Engineer: The binder covers an exposed strand edge and the neighbouring helix on the molybdopterin synthase sulfur carrier subunit. It is a nanobody, numbered sequentially rather than by an antibody scheme.

The target is: MTVRVLAFARLRELLGFGERRVGIAEPATIDGLWDLLAAASPQLAPLRASTRFARNGELVPSATALRDGDEIALMPPVGGG

The starting nanobody is: QVQLVESGGGLVQAGGSLRLSCAASGFDLSTAYTGWYRQAPGKQRELVAAIIGDLGTIYADFVEGRFTISRGNAKNTVYLQMNSLSVEDTAVYYCATRDIYDIENLKLYWGQGTQVTVSS

Folding the sequences together gives this model.
Amino acid sequence: MTVRVLAFARLRELLGFGERRVGIAEPATIDGLWDLLAAASPQLAPLRASTRFARNGELVPSATALRDGDEIALMPPVGGG
Amino acid sequence: QVQLVESGGGLVQAGGSLRLSCAASGFDLSTAYTGWYRQAPGKQRELVAAIIGDLGTIYADFVEGRFTISRGNAKNTVYLQMNSLSVEDTAVYYCATRDIYDIENLKLYWGQGTQVTVSS
Repeated sequence: MTVRVLAFARLRELLGFGERRVGIAEPATIDGLWDLLAAASPQLAPLRASTRFARNGELVPSATALRDGDEIALMPPVGGG
Repeated sequence: QVQLVESGGGLVQAGGSLRLSCAASGFDLSTAYTGWYRQAPGKQRELVAAIIGDLGTIYADFVEGRFTISRGNAKNTVYLQMNSLSVEDTAVYYCATRDIYDIENLKLYWGQGTQVTVSS
């Protein structure tokens, strides 16, 4: 399946993109997507706990199942903290 | 000793297709991050596509569904199938790889590059 990944702020910097199409084997969850991205960009791994996720504009838990064509936004915390 | 050898580049007319190959020796691509990158004259090297072990693939936005990355484990080779090529795809294409499970060695191993030239 293919999903569109949007990355913002620190995550955008570490990944080197703000938007990418990502192919991932079914079945997959947002956790599985994160593991793929962290394998590609290892500096991402420490940010897992502070990252929020939206699927098609809706905030969702990381265990949420992916569907082909989903838009997944990776959102770091805003304002530090 | 890690060696990556790119092949499959050349001259092709706009709208045409090429398949690039990146054959590895001294390194197992089945558990690796392997990326195809390109560099046009006067531009920075940019990611085109990557295959990450058995986890999945990543494509740059400019690919727009025209390219497909894949891996043949029996030949320890990663491929980039490039379709619907345009003049803007003209660049030297490089493959680069690292082990995804060796988090202490983040260094990429690079091939020498293969030239892709798209004419109108």

Analyst: CDR2 pairs with the target strand at R21 and G23 and leans against helix residues L36 and A39. CDR1 touches the target's A40, while CDR3 covers the helix end around A39 and P42. All structures and outcomes here are computed, with no experimental confirmation. Each variant is compared with its parent, the best design so far.

Engineer: In the binder, L55 rests on target L36, T57 hydrogen-bonds to G23, and R98 bonds to the A39 backbone and touches P42. Does L55V+T57I+R98S gain affinity?

Analyst: No, predicted affinity falls sharply, and no reliable pose emerges. Three contacting residues change together, so none can take the blame alone.

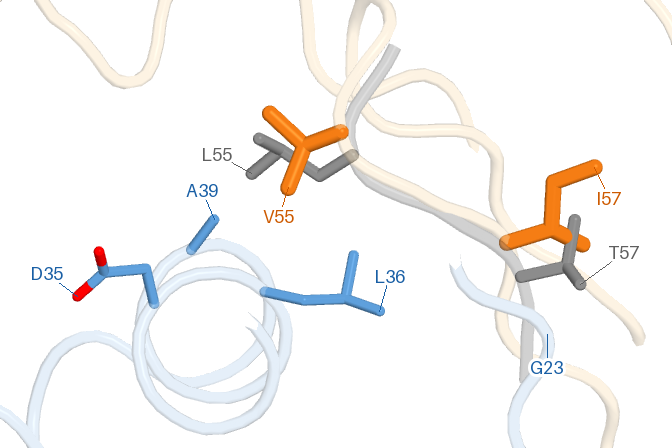
L55V and T57I near target G23, L36 and A39, with old side chains gray, new ones orange and target residues blue. These views use one predicted model apiece and draw its polar contacts as dashes; the description keeps to bonds found in a majority of the models.

Engineer: Binder G56 only grazes target G23, I24 and L36. Could G56F boost binding?

Analyst: No, it is expected to reduce binding greatly, leaving the placement uncertain. There is probably no room for a ring where the strand and helix meet.

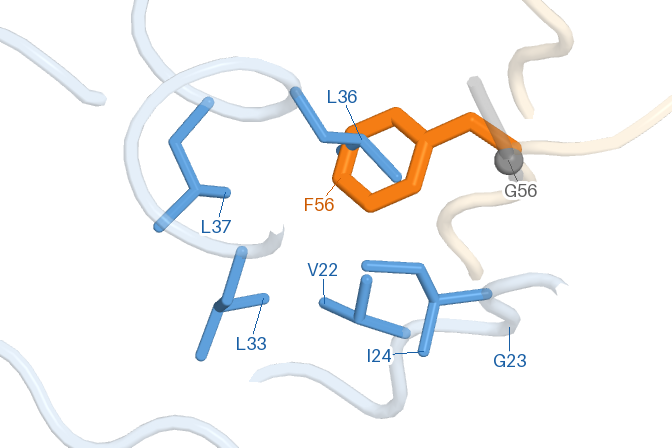
G56F laid onto the parent's pose, near target G23, I24 and L36.

Engineer: Would R98G, removing the side chain that reaches target A39 and P42, make the nanobody bind any differently?

Analyst: Yes, far more weakly in the prediction, with no settled pose. Arginine can donate hydrogen bonds to free carbonyls at a helix end, and glycine presumably forfeits that anchor.

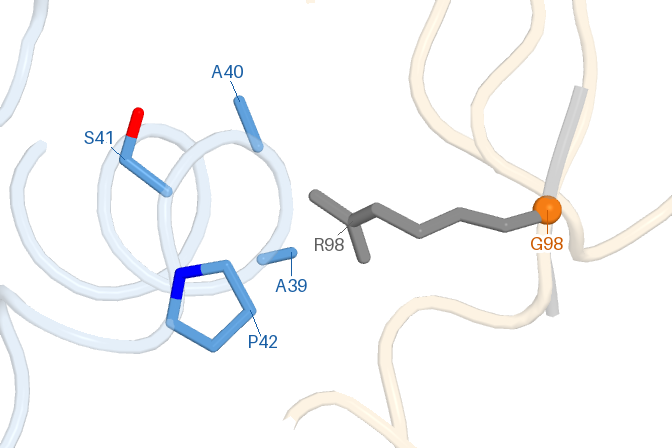
R98G laid onto the parent's pose, beside target A39 through P42.

Engineer: G56S puts a small side chain on the glycine beside target G23, I24 and L36. Does it weaken the interaction?

Analyst: Yes, the modelled interaction weakens severely and has no dependable geometry. Since even serine fails, the site may need glycine's tiny size or its backbone freedom.

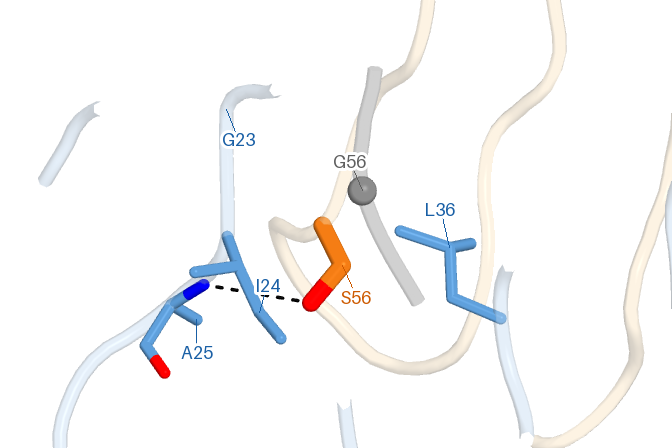
G56S with target G23, I24, A25 and L36.

Engineer: Binder I52 lies against target L36 and A39. Is I52T a gain-of-affinity mutation?

Analyst: No, computed affinity drops steeply, and the docking becomes unreliable. A hydroxyl probably suits this nonpolar helix face poorly.

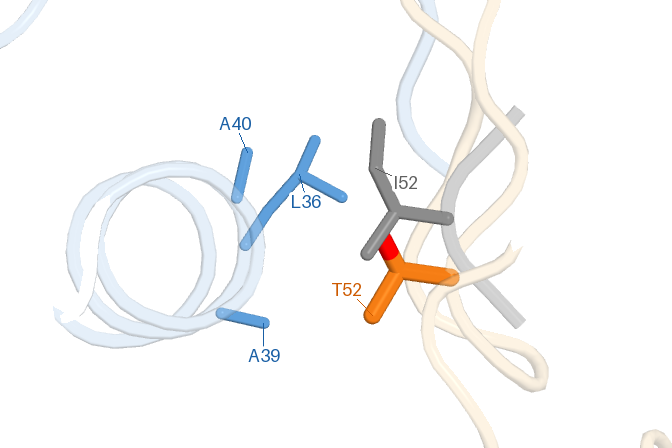
I52T facing target L36, A39 and A40.

Engineer: I103, in CDR3, has no consistent contact with the target. Could I103T boost binding?

Analyst: Yes, binding is predicted to improve, and I103T joins the parent. T103 makes no steady contact either, so the contacts don't explain the gain.

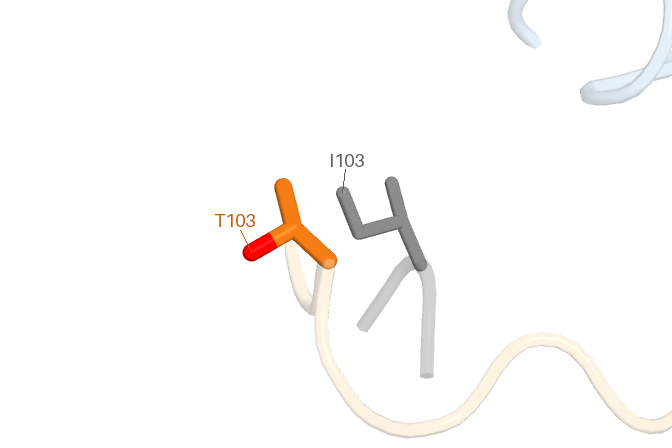
I103T, with no target residue close enough to draw.

Engineer: In this parent, G56 brushes target G23 and L36. Would G56T change binding?

Analyst: Yes, modelled binding is much weaker, without a trustworthy pose. Threonine's branched side chain likely meets the same limit on space or backbone shape as serine and phenylalanine.

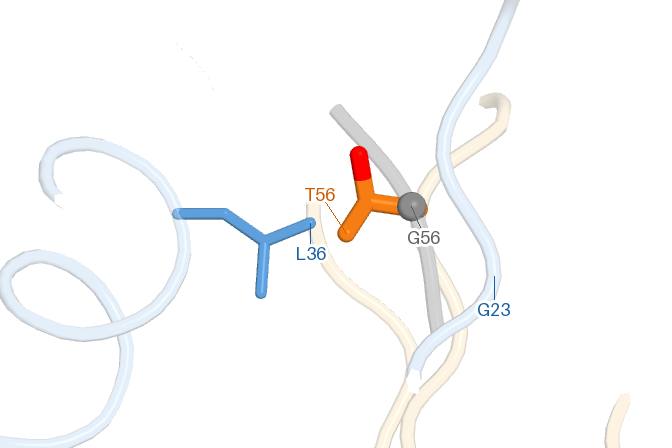
G56T laid onto the parent's pose, near target G23 and L36.

Engineer: A32, in CDR1, makes no lasting target contact. Does A32G weaken the interaction?

Analyst: No, the predicted interaction is essentially unaffected, and the parent keeps alanine. G32 has no steady contact either, and binder I52 loses its packing against target L36 at no evident cost.

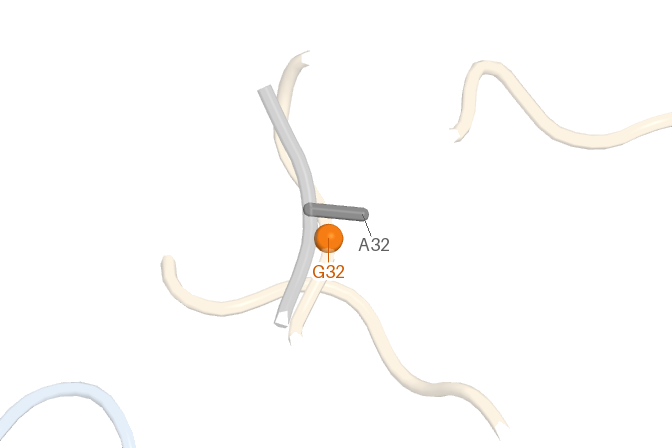
A32G, with no target residue within drawing range.

Engineer: I52N replaces the isoleucine that sits against target L36 in the parent. Does it gain affinity?

Analyst: No, expected affinity is far lower, and no clear pose remains. As with threonine, a polar group seems unwelcome on this hydrophobic patch.

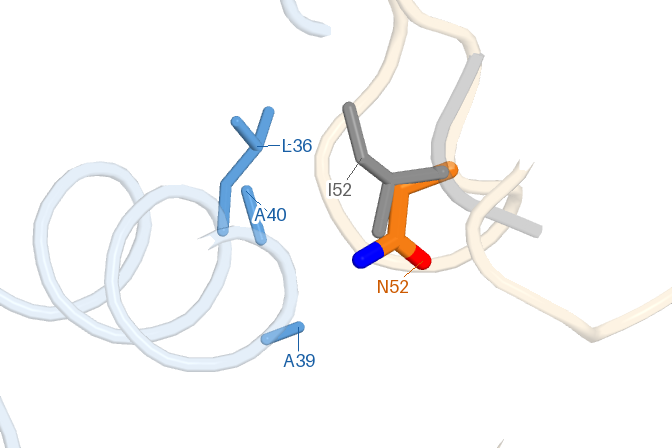
I52N laid onto the parent's pose, facing target L36, A39 and A40.

Engineer: Binder R98 now bonds to the backbones of target A39 and A40 and rests on P42. Could R98I strengthen binding?

Analyst: No, predicted binding falls a long way, with no reliable placement. Isoleucine offers bulk but no side-chain hydrogen bonds, which suggests that arginine's reach and donor groups matter.

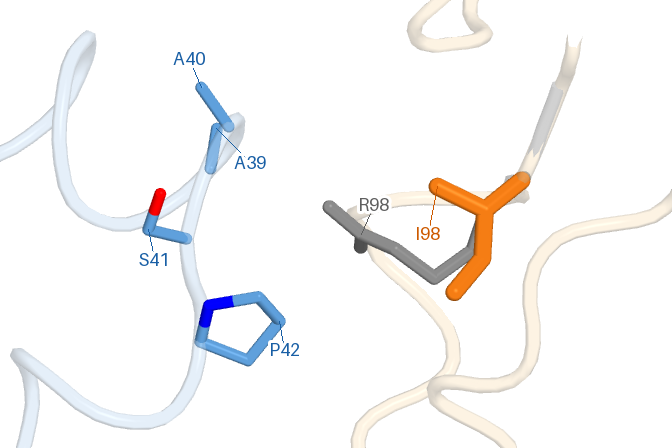
R98I laid onto the parent's pose, beside target A39 through P42.

Engineer: Would L55I, reshaping the side chain that touches target L36, make any difference?

Analyst: Yes, the variant is predicted to bind more weakly. I55 still touches L36 and even adds a backbone hydrogen bond with target A25, so the contacts don't account for the loss. Branching nearer the backbone may fit less well.

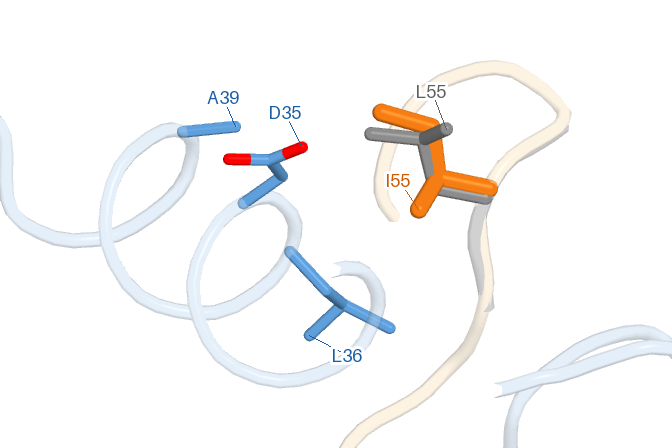
L55I against target D35, L36 and A39.

Engineer: Does L55G, stripping that leucine away from target L36, weaken the interaction?

Analyst: Yes, the computed interaction weakens greatly, and the pose is uncertain. Glycine likely uncovers L36 and may loosen CDR2 as well.

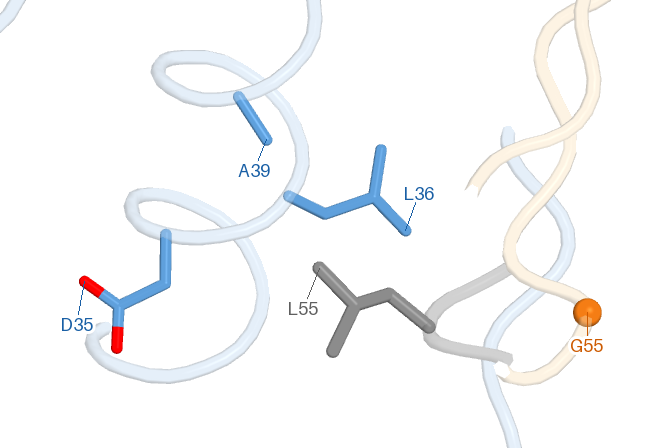
L55G laid onto the parent's pose, near target D35, L36 and A39.

Engineer: Binder Y59 pairs backbone to backbone with target R21, while N105 and K107 in CDR3 have no steady contacts. Is Y59F+N105S+K107E a gain in affinity?

Analyst: Yes, predicted affinity improves, and all three are carried forward. F59 keeps the backbone bond, which needs no tyrosine hydroxyl. S105 and E107 make no regular contact, while binder I52 loses its packing on L36 and I58 its packing on V22. None of that explains the gain, and no single mutation can be credited.

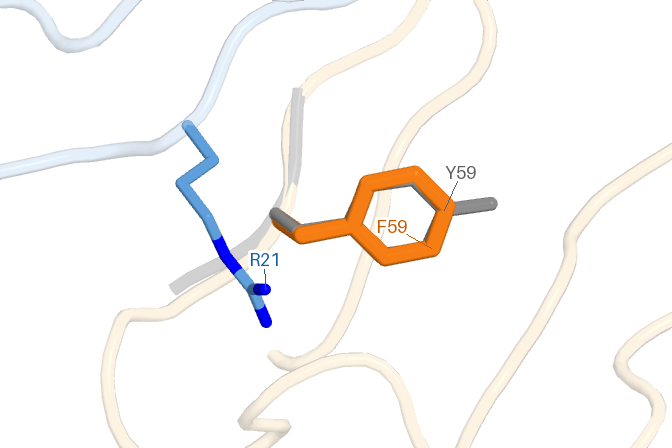
Y59F beside target R21.

Engineer: L55A leaves just a methyl group where leucine meets target L36. Could it boost binding?

Analyst: No, binding is expected to fall heavily, and no convincing pose forms. Together with glycine and isoleucine, this suggests that both leucine's length and its shape count.

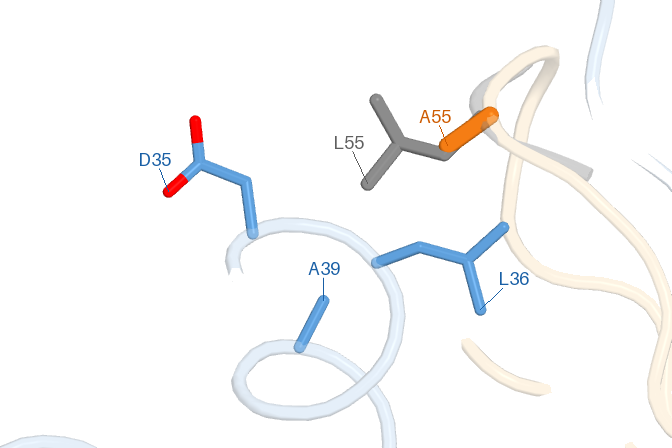
L55A laid onto the parent's pose, near target D35, L36 and A39.

Engineer: L106, in CDR3, lies against target P42 and Q43. Would L106F bind any differently from the parent?

Analyst: Yes, more weakly, as modelled. F106 holds P42 but loses Q43, although binder I58 regains target V22. A flat, rigid ring may follow this surface less well than leucine.

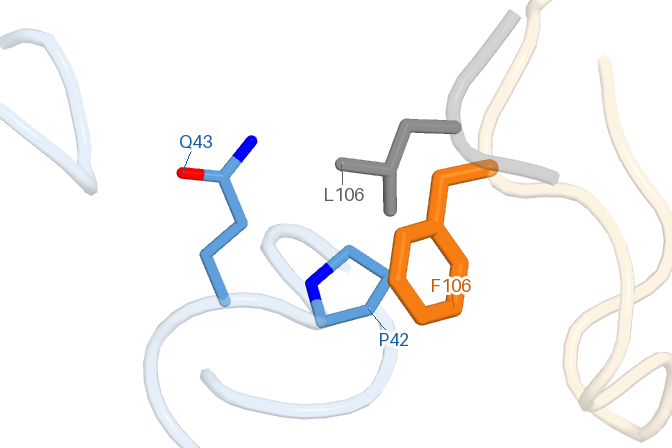
L106F beside target P42 and Q43.

Engineer: G53, in CDR2, has no regular target contact. Does G53A weaken the interaction?

Analyst: No, the predicted interaction tightens, and G53A enters the parent. A53 gains no steady contact, and binder I52 loses its packing on target A39, so the contacts offer no explanation. Alanine might stiffen the loop.

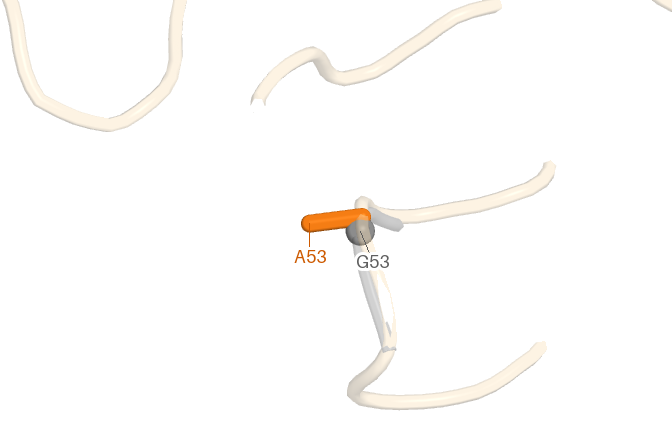
G53A, with no target residue near enough to show.

Engineer: Binder I52 now only skims target L36, A39 and A40. Is I52V a gain-of-affinity mutation?

Analyst: Yes, computed affinity improves, making this the new parent. V52 settles against L36 and A39, and framework L47 gains contact with target R20. The shorter hydrophobic side chain probably seats better. Threonine has nearly the same shape, so its failure points to polarity, though that comparison involves a different parent.

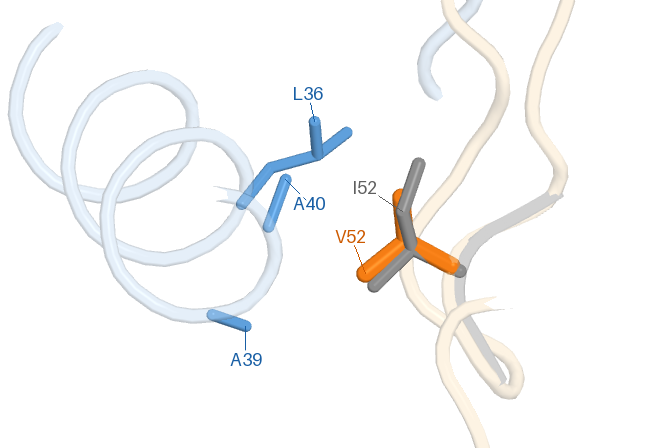
I52V facing target L36, A39 and A40.

Engineer: Binder T57 shares a backbone hydrogen bond with target G23. Could T57Y boost binding?

Analyst: No, predicted binding is much reduced. Y57 keeps the bond and also presses on G23, but binder L47 loses target R20 and binder D61 loses target E19. The ring may shift the nanobody enough to disturb contacts farther along the strand.

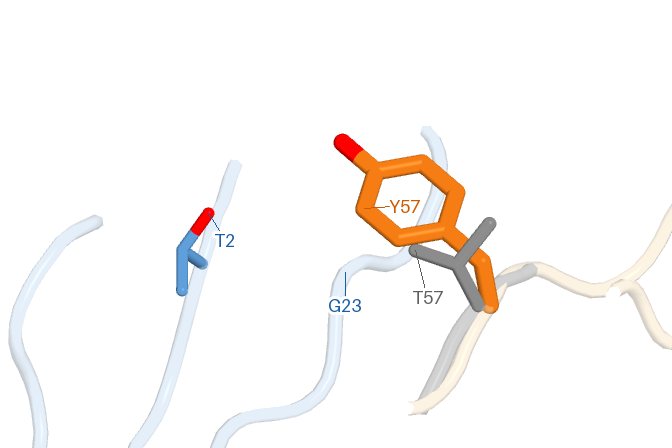
T57Y near target T2 and G23.

Engineer: Does T57F, at that same position paired with target G23, weaken the interaction?

Analyst: Yes, the modelled interaction is far weaker. F57 also retains the bond and lies on G23, and L47 again loses R20. That implicates the ring's bulk, or the loss of threonine, more than tyrosine's hydroxyl.

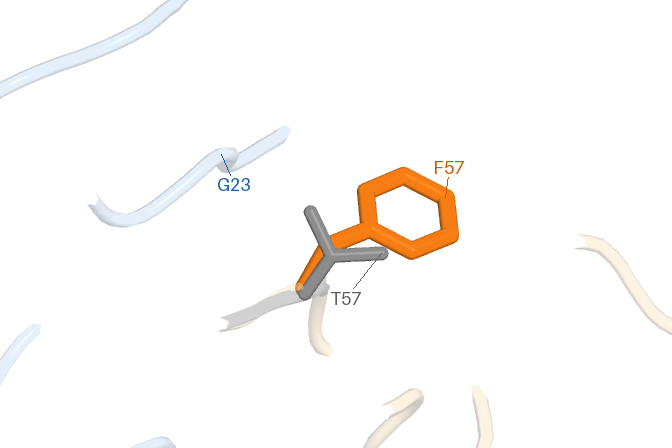
T57F beside target G23.

Engineer: Which design comes out best overall?

Analyst: The one carrying I52V+G53A+Y59F+I103T+N105S+K107E. It is predicted to bind far better than the starting nanobody, with a confidently modelled interface.

Its sequence is: QVQLVESGGGLVQAGGSLRLSCAASGFDLSTAYTGWYRQAPGKQRELVAAIVADLGTIFADFVEGRFTISRGNAKNTVYLQMNSLSVEDTAVYYCATRDIYDTESLELYWGQGTQVTVSS

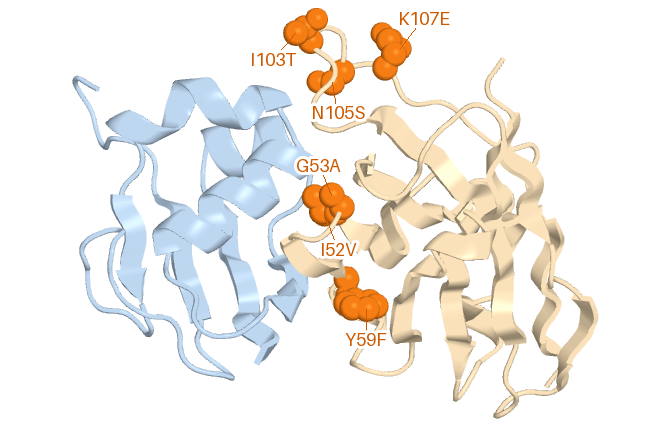
The whole final complex, with the target pale blue, the binder pale orange and side chains that differ from the start as orange spheres.

Engineer: What does this target want from a binder?

Analyst: The predictions favor backbone pairing along the strand, nonpolar cover over the helix, and hydrogen bonds at the helix end. Binder T57 and F59 pair with target G23 and R21, while L47 rests on R20 and I58 bridges R20 and L36. On the helix, they favor compact, hydrophobic valine at binder position 52 and leucine at 55, with glycine at 56 beside them. At the helix end, they favor arginine at 98, bonding to the target's A39 and A40 backbone, and leucine at 106 against P42. Binder Y33 and I100 cover A40 and A39 respectively, though, like L47 and I58, they are never varied.

The predictions argue against polar residues at 52, shorter or differently branched ones at 55, a side chain at 56, aromatic rings at 57 or 106, and giving up R98. They also favor A53 and T103, so positions without steady target contact deserve attention, while an added contact alone does not promise better predicted binding.